Editing a minibinder against a benzoate transporter

The target is a protein from Alphaproteobacteria annotated as a benzoate transporter, and the binder is a 76-residue miniprotein.

Target sequence: MTMALTERPQAASGADPRRVLEDFIFMEARLMDTHRFDDWYALWTEDALYWLPCNEENVDPTRELSLVYERHAEIGDRVKRLRGKFAHAQSPKSRVVRVVSNVEVESASADEITGTSCFVLGDVRLNRQNVWLGRNHHTLVMTPSGFKMKRKKVFMVNNDTAMMNLTFLV

Starting design: MAEIRYSDKEAQKIVDRIVADAPFESEEDKEDAEWNIKQLVKNAPRSKELKKKNAKKMKKILKSYGVEVDEELLVN

The starting design sits on the target mainly through its second and third helices. On helix 2, binder D32 forms salt bridges with target R81 and K85, and binder W35 lies against target R78 and R81. Binder L40, N54, K57 and M58 gather around L65, a leucine in the target loop that runs from P61 to S66. Nearby, binder P45 and L50 rest on target R63, and binder N43 meets Y69 in the strand that follows the loop. Near the binder's N-terminus, I4 touches target T62 and R5 pairs with target E74. A second target loop, D160 to N165, meets both helices.

Every statement about binding here rests on a prediction, since structures and outcomes alike are computed rather than measured. Each mutant is made from the baseline, the best design so far, and compared with it.

Mutant 1. M1L leaves the modelled interaction about the same. The binder's first residue only grazes target T62 as methionine and has no consistent partner as leucine. Binder R5 comes near the like-charged target R71, at no evident cost. The tip of the chain seems to contribute little, and the baseline keeps M1.

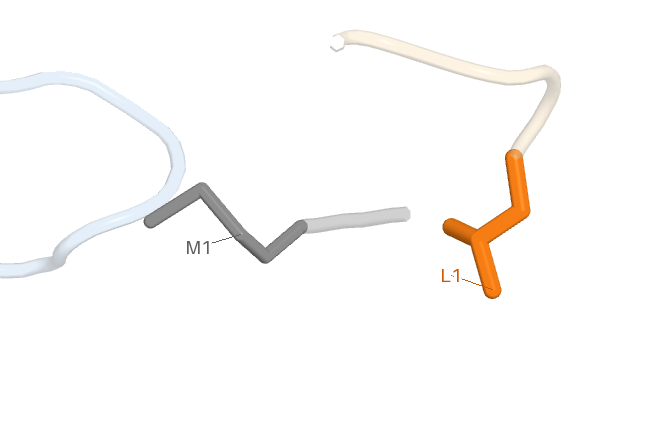
Close-up of M1L with the old binder laid onto the new pose, the old side chain in gray and the new one in orange; target residues, blue in these views, are too distant to be drawn here. The close-ups each come from a single predicted structure, whose polar contacts are dashed; the discussion ignores those that don't recur across predictions.

Mutant 2. With L40A, the modelled interaction gets weaker. Binder L40, on helix 2, lies against target L65, whereas alanine only brushes target S66 and L67. Binder N43 gains a hydrogen bond to the backbone of target Y69, and binder Y65 reaches target M164 as binder S64 leaves target A162. The likely cost is the lost leucine-to-leucine contact, since a methyl group cannot bury as much nonpolar surface. The edit is dropped.

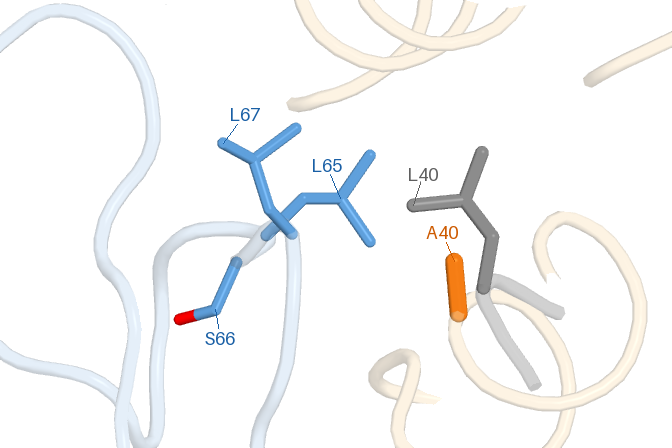
Close-up of L40A with target L65, S66 and L67.

Mutant 3. M1W, P45V and I61N together are strongly disfavored by the calculation. Tryptophan at the binder's tip scarcely reaches target R63. Valine gives up the contact that P45 makes with R63 and only skims target P61 and T62. On helix 3, the polar N61 meets target M164, where isoleucine had a hydrophobic partner in target L67. Binder N54 also loses its hydrogen bond to the R63 backbone. A looser hold on this loop and strand is a plausible cause, but the edits cannot be separated, and none is kept.

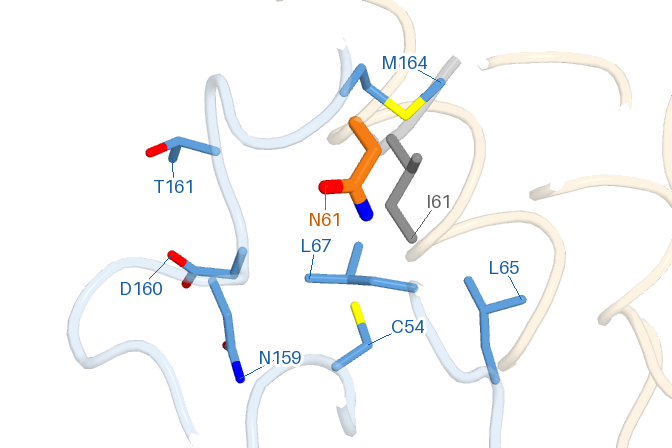
Close-up of I61N with target residues including L65, L67 and M164.

Mutant 4. The combination of R5N, D32Y and W35R weakens the modelled interaction. Binder N5 no longer pairs with target E74. Binder Y32 lies along target R81, L82 and K85 and hydrogen-bonds to the L166 backbone, but it lacks the aspartate's salt bridges and its bond to target N165. Binder R35 keeps contact with R81 and loses R78, while binder E28 parts from K85. Removing an acid and adding a base opposite this positively charged patch probably suits it poorly, though the loss at position 5 may matter too. The baseline stands.

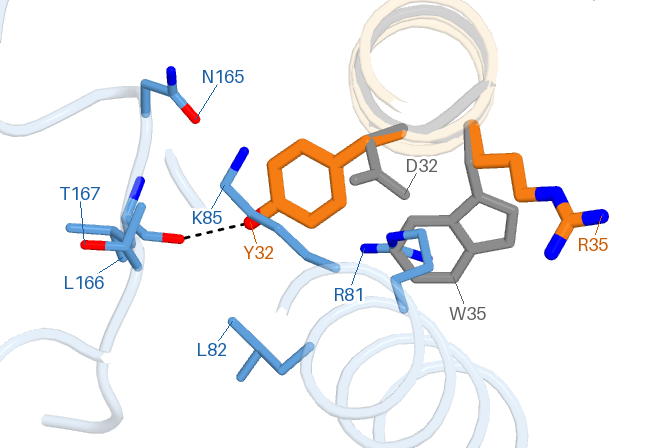
Close-up of D32Y and W35R with target residues including R81, L82, K85 and N165, the old binder laid onto the new pose.

Mutant 5. M1Y makes no real difference to the modelled interaction. Like methionine, the tyrosine makes only glancing contact with target T62. A larger ring apparently finds nothing to settle against at this end of the binder, so M1 stays.

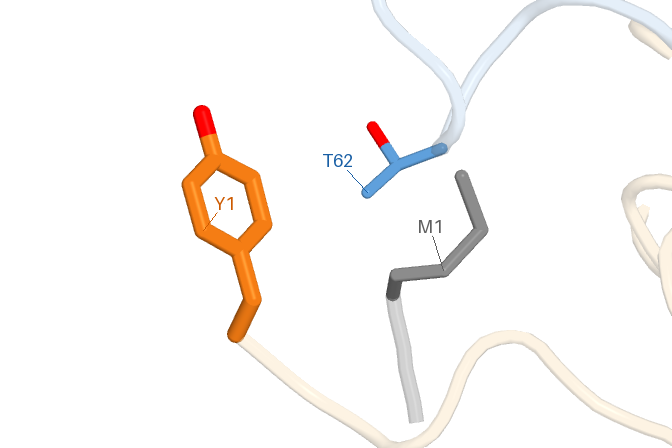
Close-up of M1Y with target T62, the old binder laid onto the new pose.

Mutant 6. L50I, N54L and K57E, all on helix 3, are disfavored by the calculation. Binder position 50 shifts from target R63 to E64. Leucine at 54 still touches target L65, but its side chain cannot make the asparagine's hydrogen bonds to the R63 and L65 backbone. Glutamate at 57 hydrogen-bonds to target N55 and forfeits the lysine's salt bridge with E64. Binder M58 also comes away from L65. The exposed backbone and acidic side chain of this loop seem to need polar partners, although no single edit can be blamed. All are discarded.

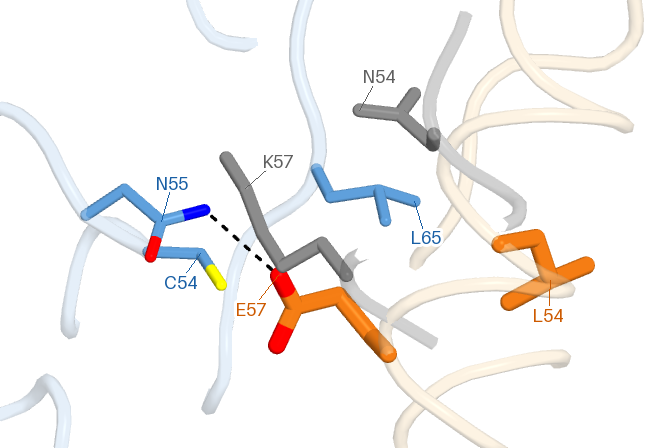
Close-up of K57E and N54L with target C54, N55 and L65, the old binder laid onto the new pose.

Mutant 7. M58I makes the modelled interaction much weaker. Both side chains touch target L65, so the direct contact does not explain the drop. Nearby, binder N54 loses its hydrogen bond to the target R63 backbone and binder K57 leaves target N55, while binder N43 and P45 pick up target Y69 and T62. Isoleucine branches close to the backbone and may fit less easily than a flexible methionine, shifting helix 3 against the loop. The baseline retains M58.

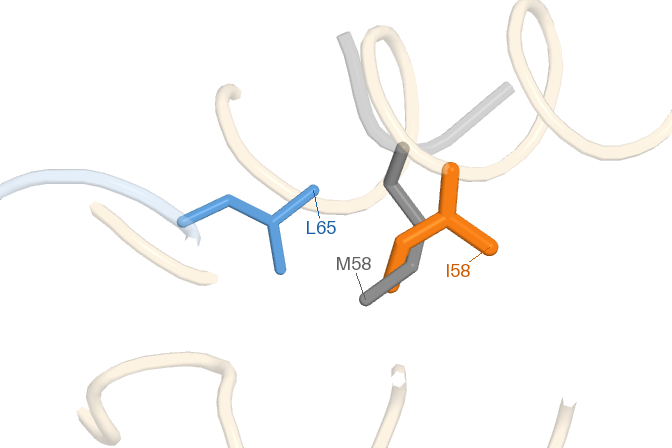
Close-up of M58I with target L65.

Mutant 8. E31Q, L40I and M58K give a weaker modelled interaction. Binder Q31 makes a hydrogen bond through its backbone to target R81, which the glutamate hardly reached. Binder I40 touches target L65 and L67, and binder K58 still lies against L65. Binder E28 gains polar contacts with target S91 and R125, while binder N36 loses its bond to target N165. These contacts do not clearly account for the result. A charge in the nonpolar cluster around L65 may be costly, but that is not tested alone. The edits are not carried forward.

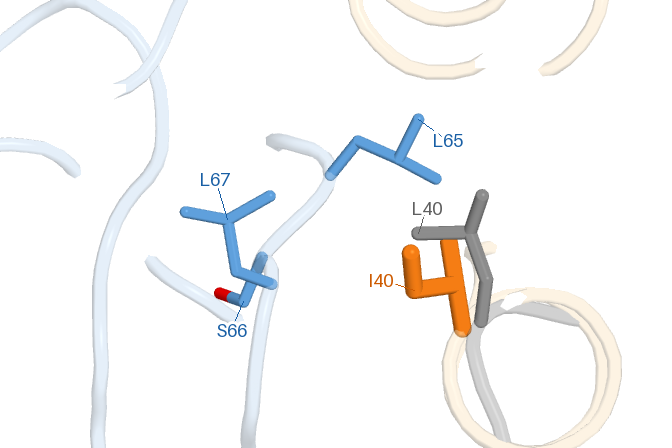
Close-up of L40I with target L65, S66 and L67.

Mutant 9. The calculation is indifferent to K60H. Binder K60, on helix 3, is only just within reach of target D160. Histidine hydrogen-bonds to that residue's backbone and rests against target T161. Such contacts at the edge of the site may do little more than replace contacts with water. K60 remains.

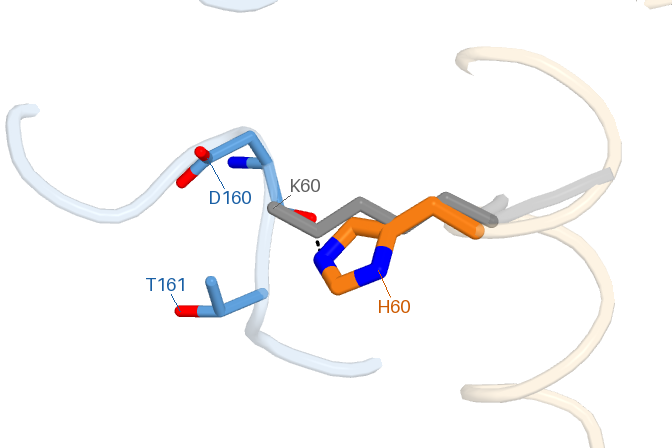
Close-up of K60H with target D160 and T161.

Mutant 10. After S64Y, the modelled interaction is essentially unchanged. Binder S64 touches target A162, whereas tyrosine spreads over D160, A162 and M163 and hydrogen-bonds to the T161 backbone. Elsewhere, binder I4 slips off target T62. As with the previous mutant, more contact with this second loop brings no predicted gain, and the baseline is left as it is.

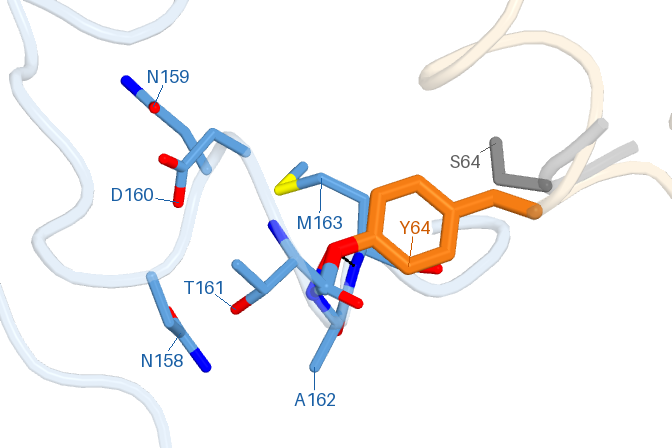
Close-up of S64Y with target residues including D160, T161, A162 and M163.

Mutant 11. R5K, L40E and N43D are heavily disfavored by the calculation. The binder can no longer be placed reliably on the target, so no new contacts can be read. In the baseline, these binder positions meet target E74, L65 and Y69, respectively. Glutamate at 40 would put a charge against a leucine, and both new acids would face a stretch of the target that includes E64 and E70. Either effect could contribute, as could the shorter reach of lysine at 5. None of the edits is kept.

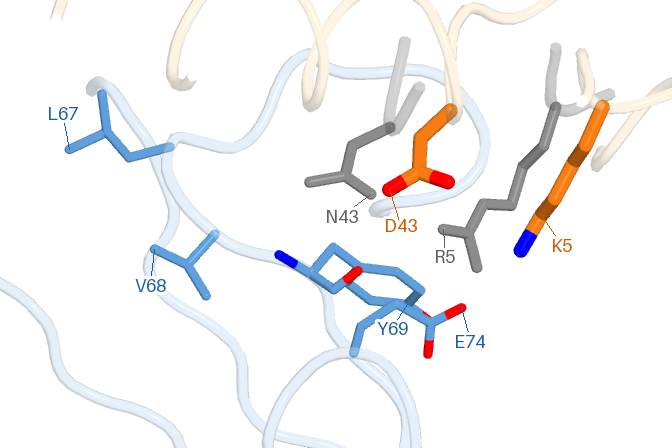
Close-up of N43D and R5K with target L67, V68, Y69 and E74, the mutant laid onto the earlier design's pose.

Mutant 12. K53Q neither strengthens nor weakens the modelled interaction appreciably. Binder K53 forms a salt bridge with target E64 but also sits near the positive target R63. Glutamine gives up both the attraction and the repulsion and hydrogen-bonds to R63, which may amount to an even trade. Farther off, binder E28 pairs with target R125 and binder I4 leaves target T62. The baseline keeps K53.

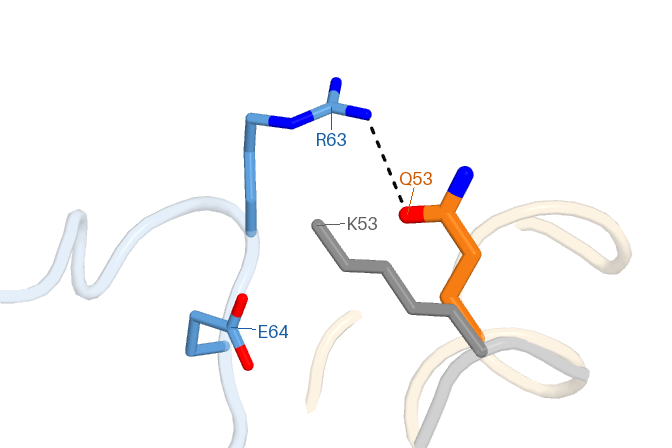
Close-up of K53Q with target R63 and E64.

Mutant 13. With I4W, the modelled interaction gets stronger. Isoleucine in the binder's N-terminal loop touches only target T62, while tryptophan reaches P61, T62 and Y69. Binder R5 gains a hydrogen bond to the Y69 backbone, and binder P45 and Y65 add contacts with target T62 and M163. The broad indole ring suits both proline and tyrosine as partners, and it probably anchors the binder's N-terminus across the target's loop and strand. This mutant becomes the baseline.

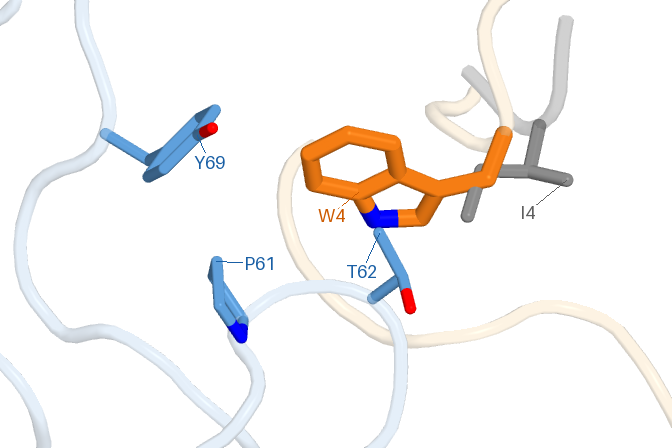
Close-up of I4W with target P61, T62 and Y69.

Mutant 14. W35Y, made on the new baseline, holds the modelled interaction about level. Tryptophan lies against target R78 and R81, and tyrosine keeps only R81. Binder E31 loses a salt bridge with R81, and binder K60 picks up target T161. Either aromatic ring can lie along an arginine side chain, which may be enough here. W35 is retained.

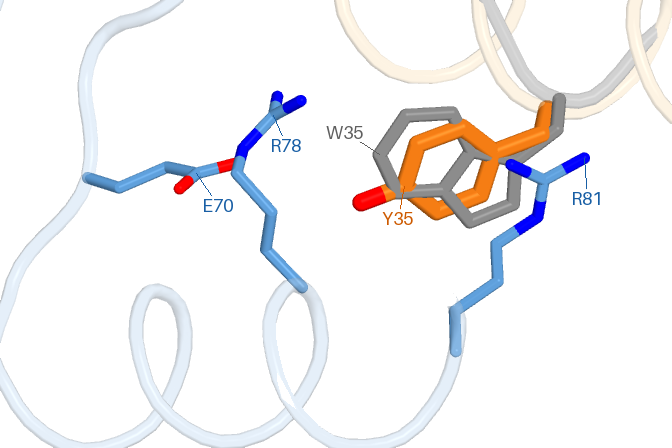
Close-up of W35Y with target E70, R78 and R81.

Mutant 15. A2E, A44T and K53R together are favored by the calculation. Binder A2 has no regular partner, but glutamate rests against target Y69, hydrogen-bonds to it and forms a salt bridge with target R71. Binder T44 settles against target L65, which alanine only brushed, and neighboring N43 gains hydrogen bonds to the backbone of target S66 and L67. Binder R53 stays near target R63 and loses the E64 salt bridge. Binder E28, I61 and S64 also part from target K85, L67 and M163, respectively. The new contacts at 2 and around 44 look the likeliest source of the gain, but no edit is isolated. All three enter the baseline.

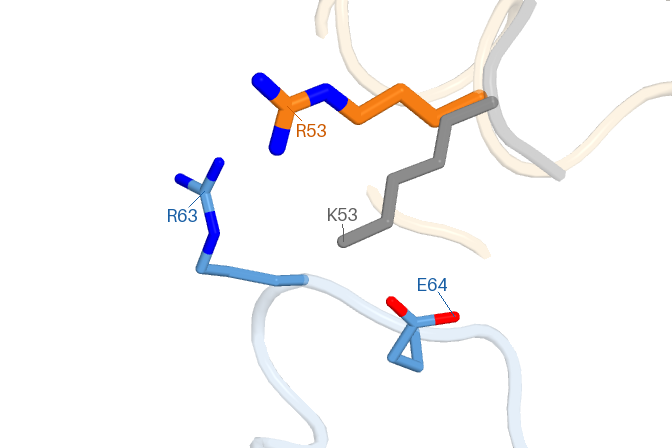
Close-up of K53R with target R63 and E64.

Mutant 16. P45L sharply weakens the modelled interaction. In the baseline, this proline in the loop between binder helices 2 and 3 nestles against target T62, R63 and E64. With leucine, the calculation finds no trustworthy arrangement of the complex. Proline's compact ring restricts the backbone, so it probably both shapes the binder loop and fits the target closely. The poor result of mutant 3, which includes P45V, is consistent with this. P45 stays.

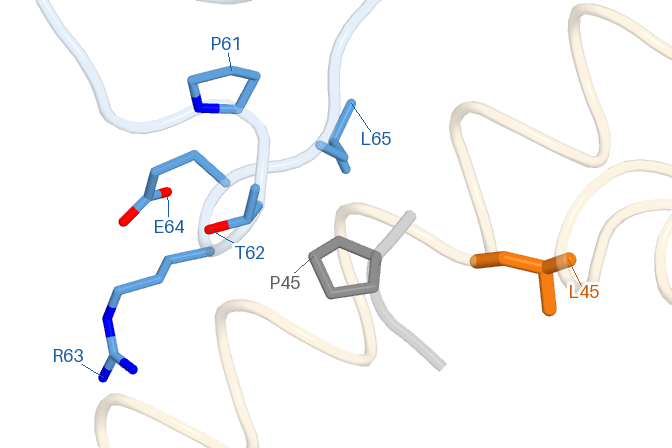
Close-up of P45L with target P61, T62, R63, E64 and L65, the mutant laid onto the earlier design's pose.

The best design overall is mutant 15, which carries A2E, I4W, A44T and K53R. Its modelled interaction is much stronger than that of the starting design, and its interface is predicted with confidence.

Final design: MEEWRYSDKEAQKIVDRIVADAPFESEEDKEDAEWNIKQLVKNTPRSKELKKRNAKKMKKILKSYGVEVDEELLVN

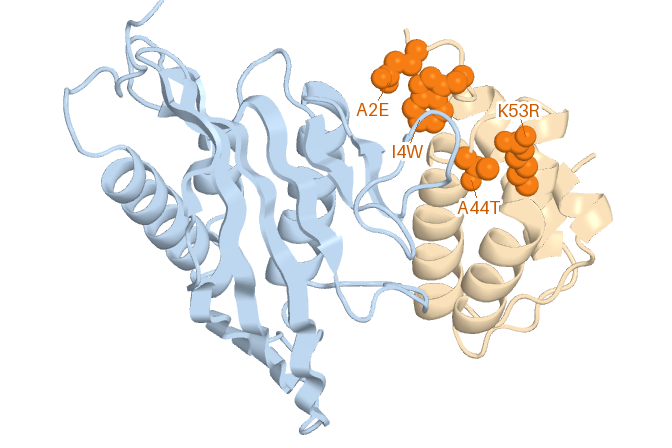
The whole final complex, with the target in pale blue, the binder in pale orange and the side chains that differ from the start as orange spheres.

The predictions favor a binder that closely follows the target's loop and strand from P61 to Y69. Target L65 is best surrounded by uncharged side chains, with leucine at binder position 40, methionine at 58 and, in the best design, threonine at 44. Proline is preferred at 45, and a large aromatic ring at 4 spans target P61, T62 and Y69. Single edits support the choices at 4, 40, 45 and 58.

The evidence for the polar positions comes from combined edits and is less certain. The favored design has binder N43 and N54 hydrogen-bonding to the target backbone, and opposite charges pairing binder E2 with target R71, R5 with E74, and K57 with E64. Facing the basic patch of target R78, R81 and K85, it has an acid at 32 and an aromatic ring at 35, where tyrosine is predicted to serve about as well as tryptophan.

The calculation argues against shrinking L40, putting isoleucine at 58 or replacing P45. More tentatively, it argues against placing charges against target L65 or stripping out the binder's salt bridges and its hydrogen bonds to the target backbone. Binder positions 1, 53, 60 and 64 tolerate the single edits tried, but none of those edits brings a predicted gain.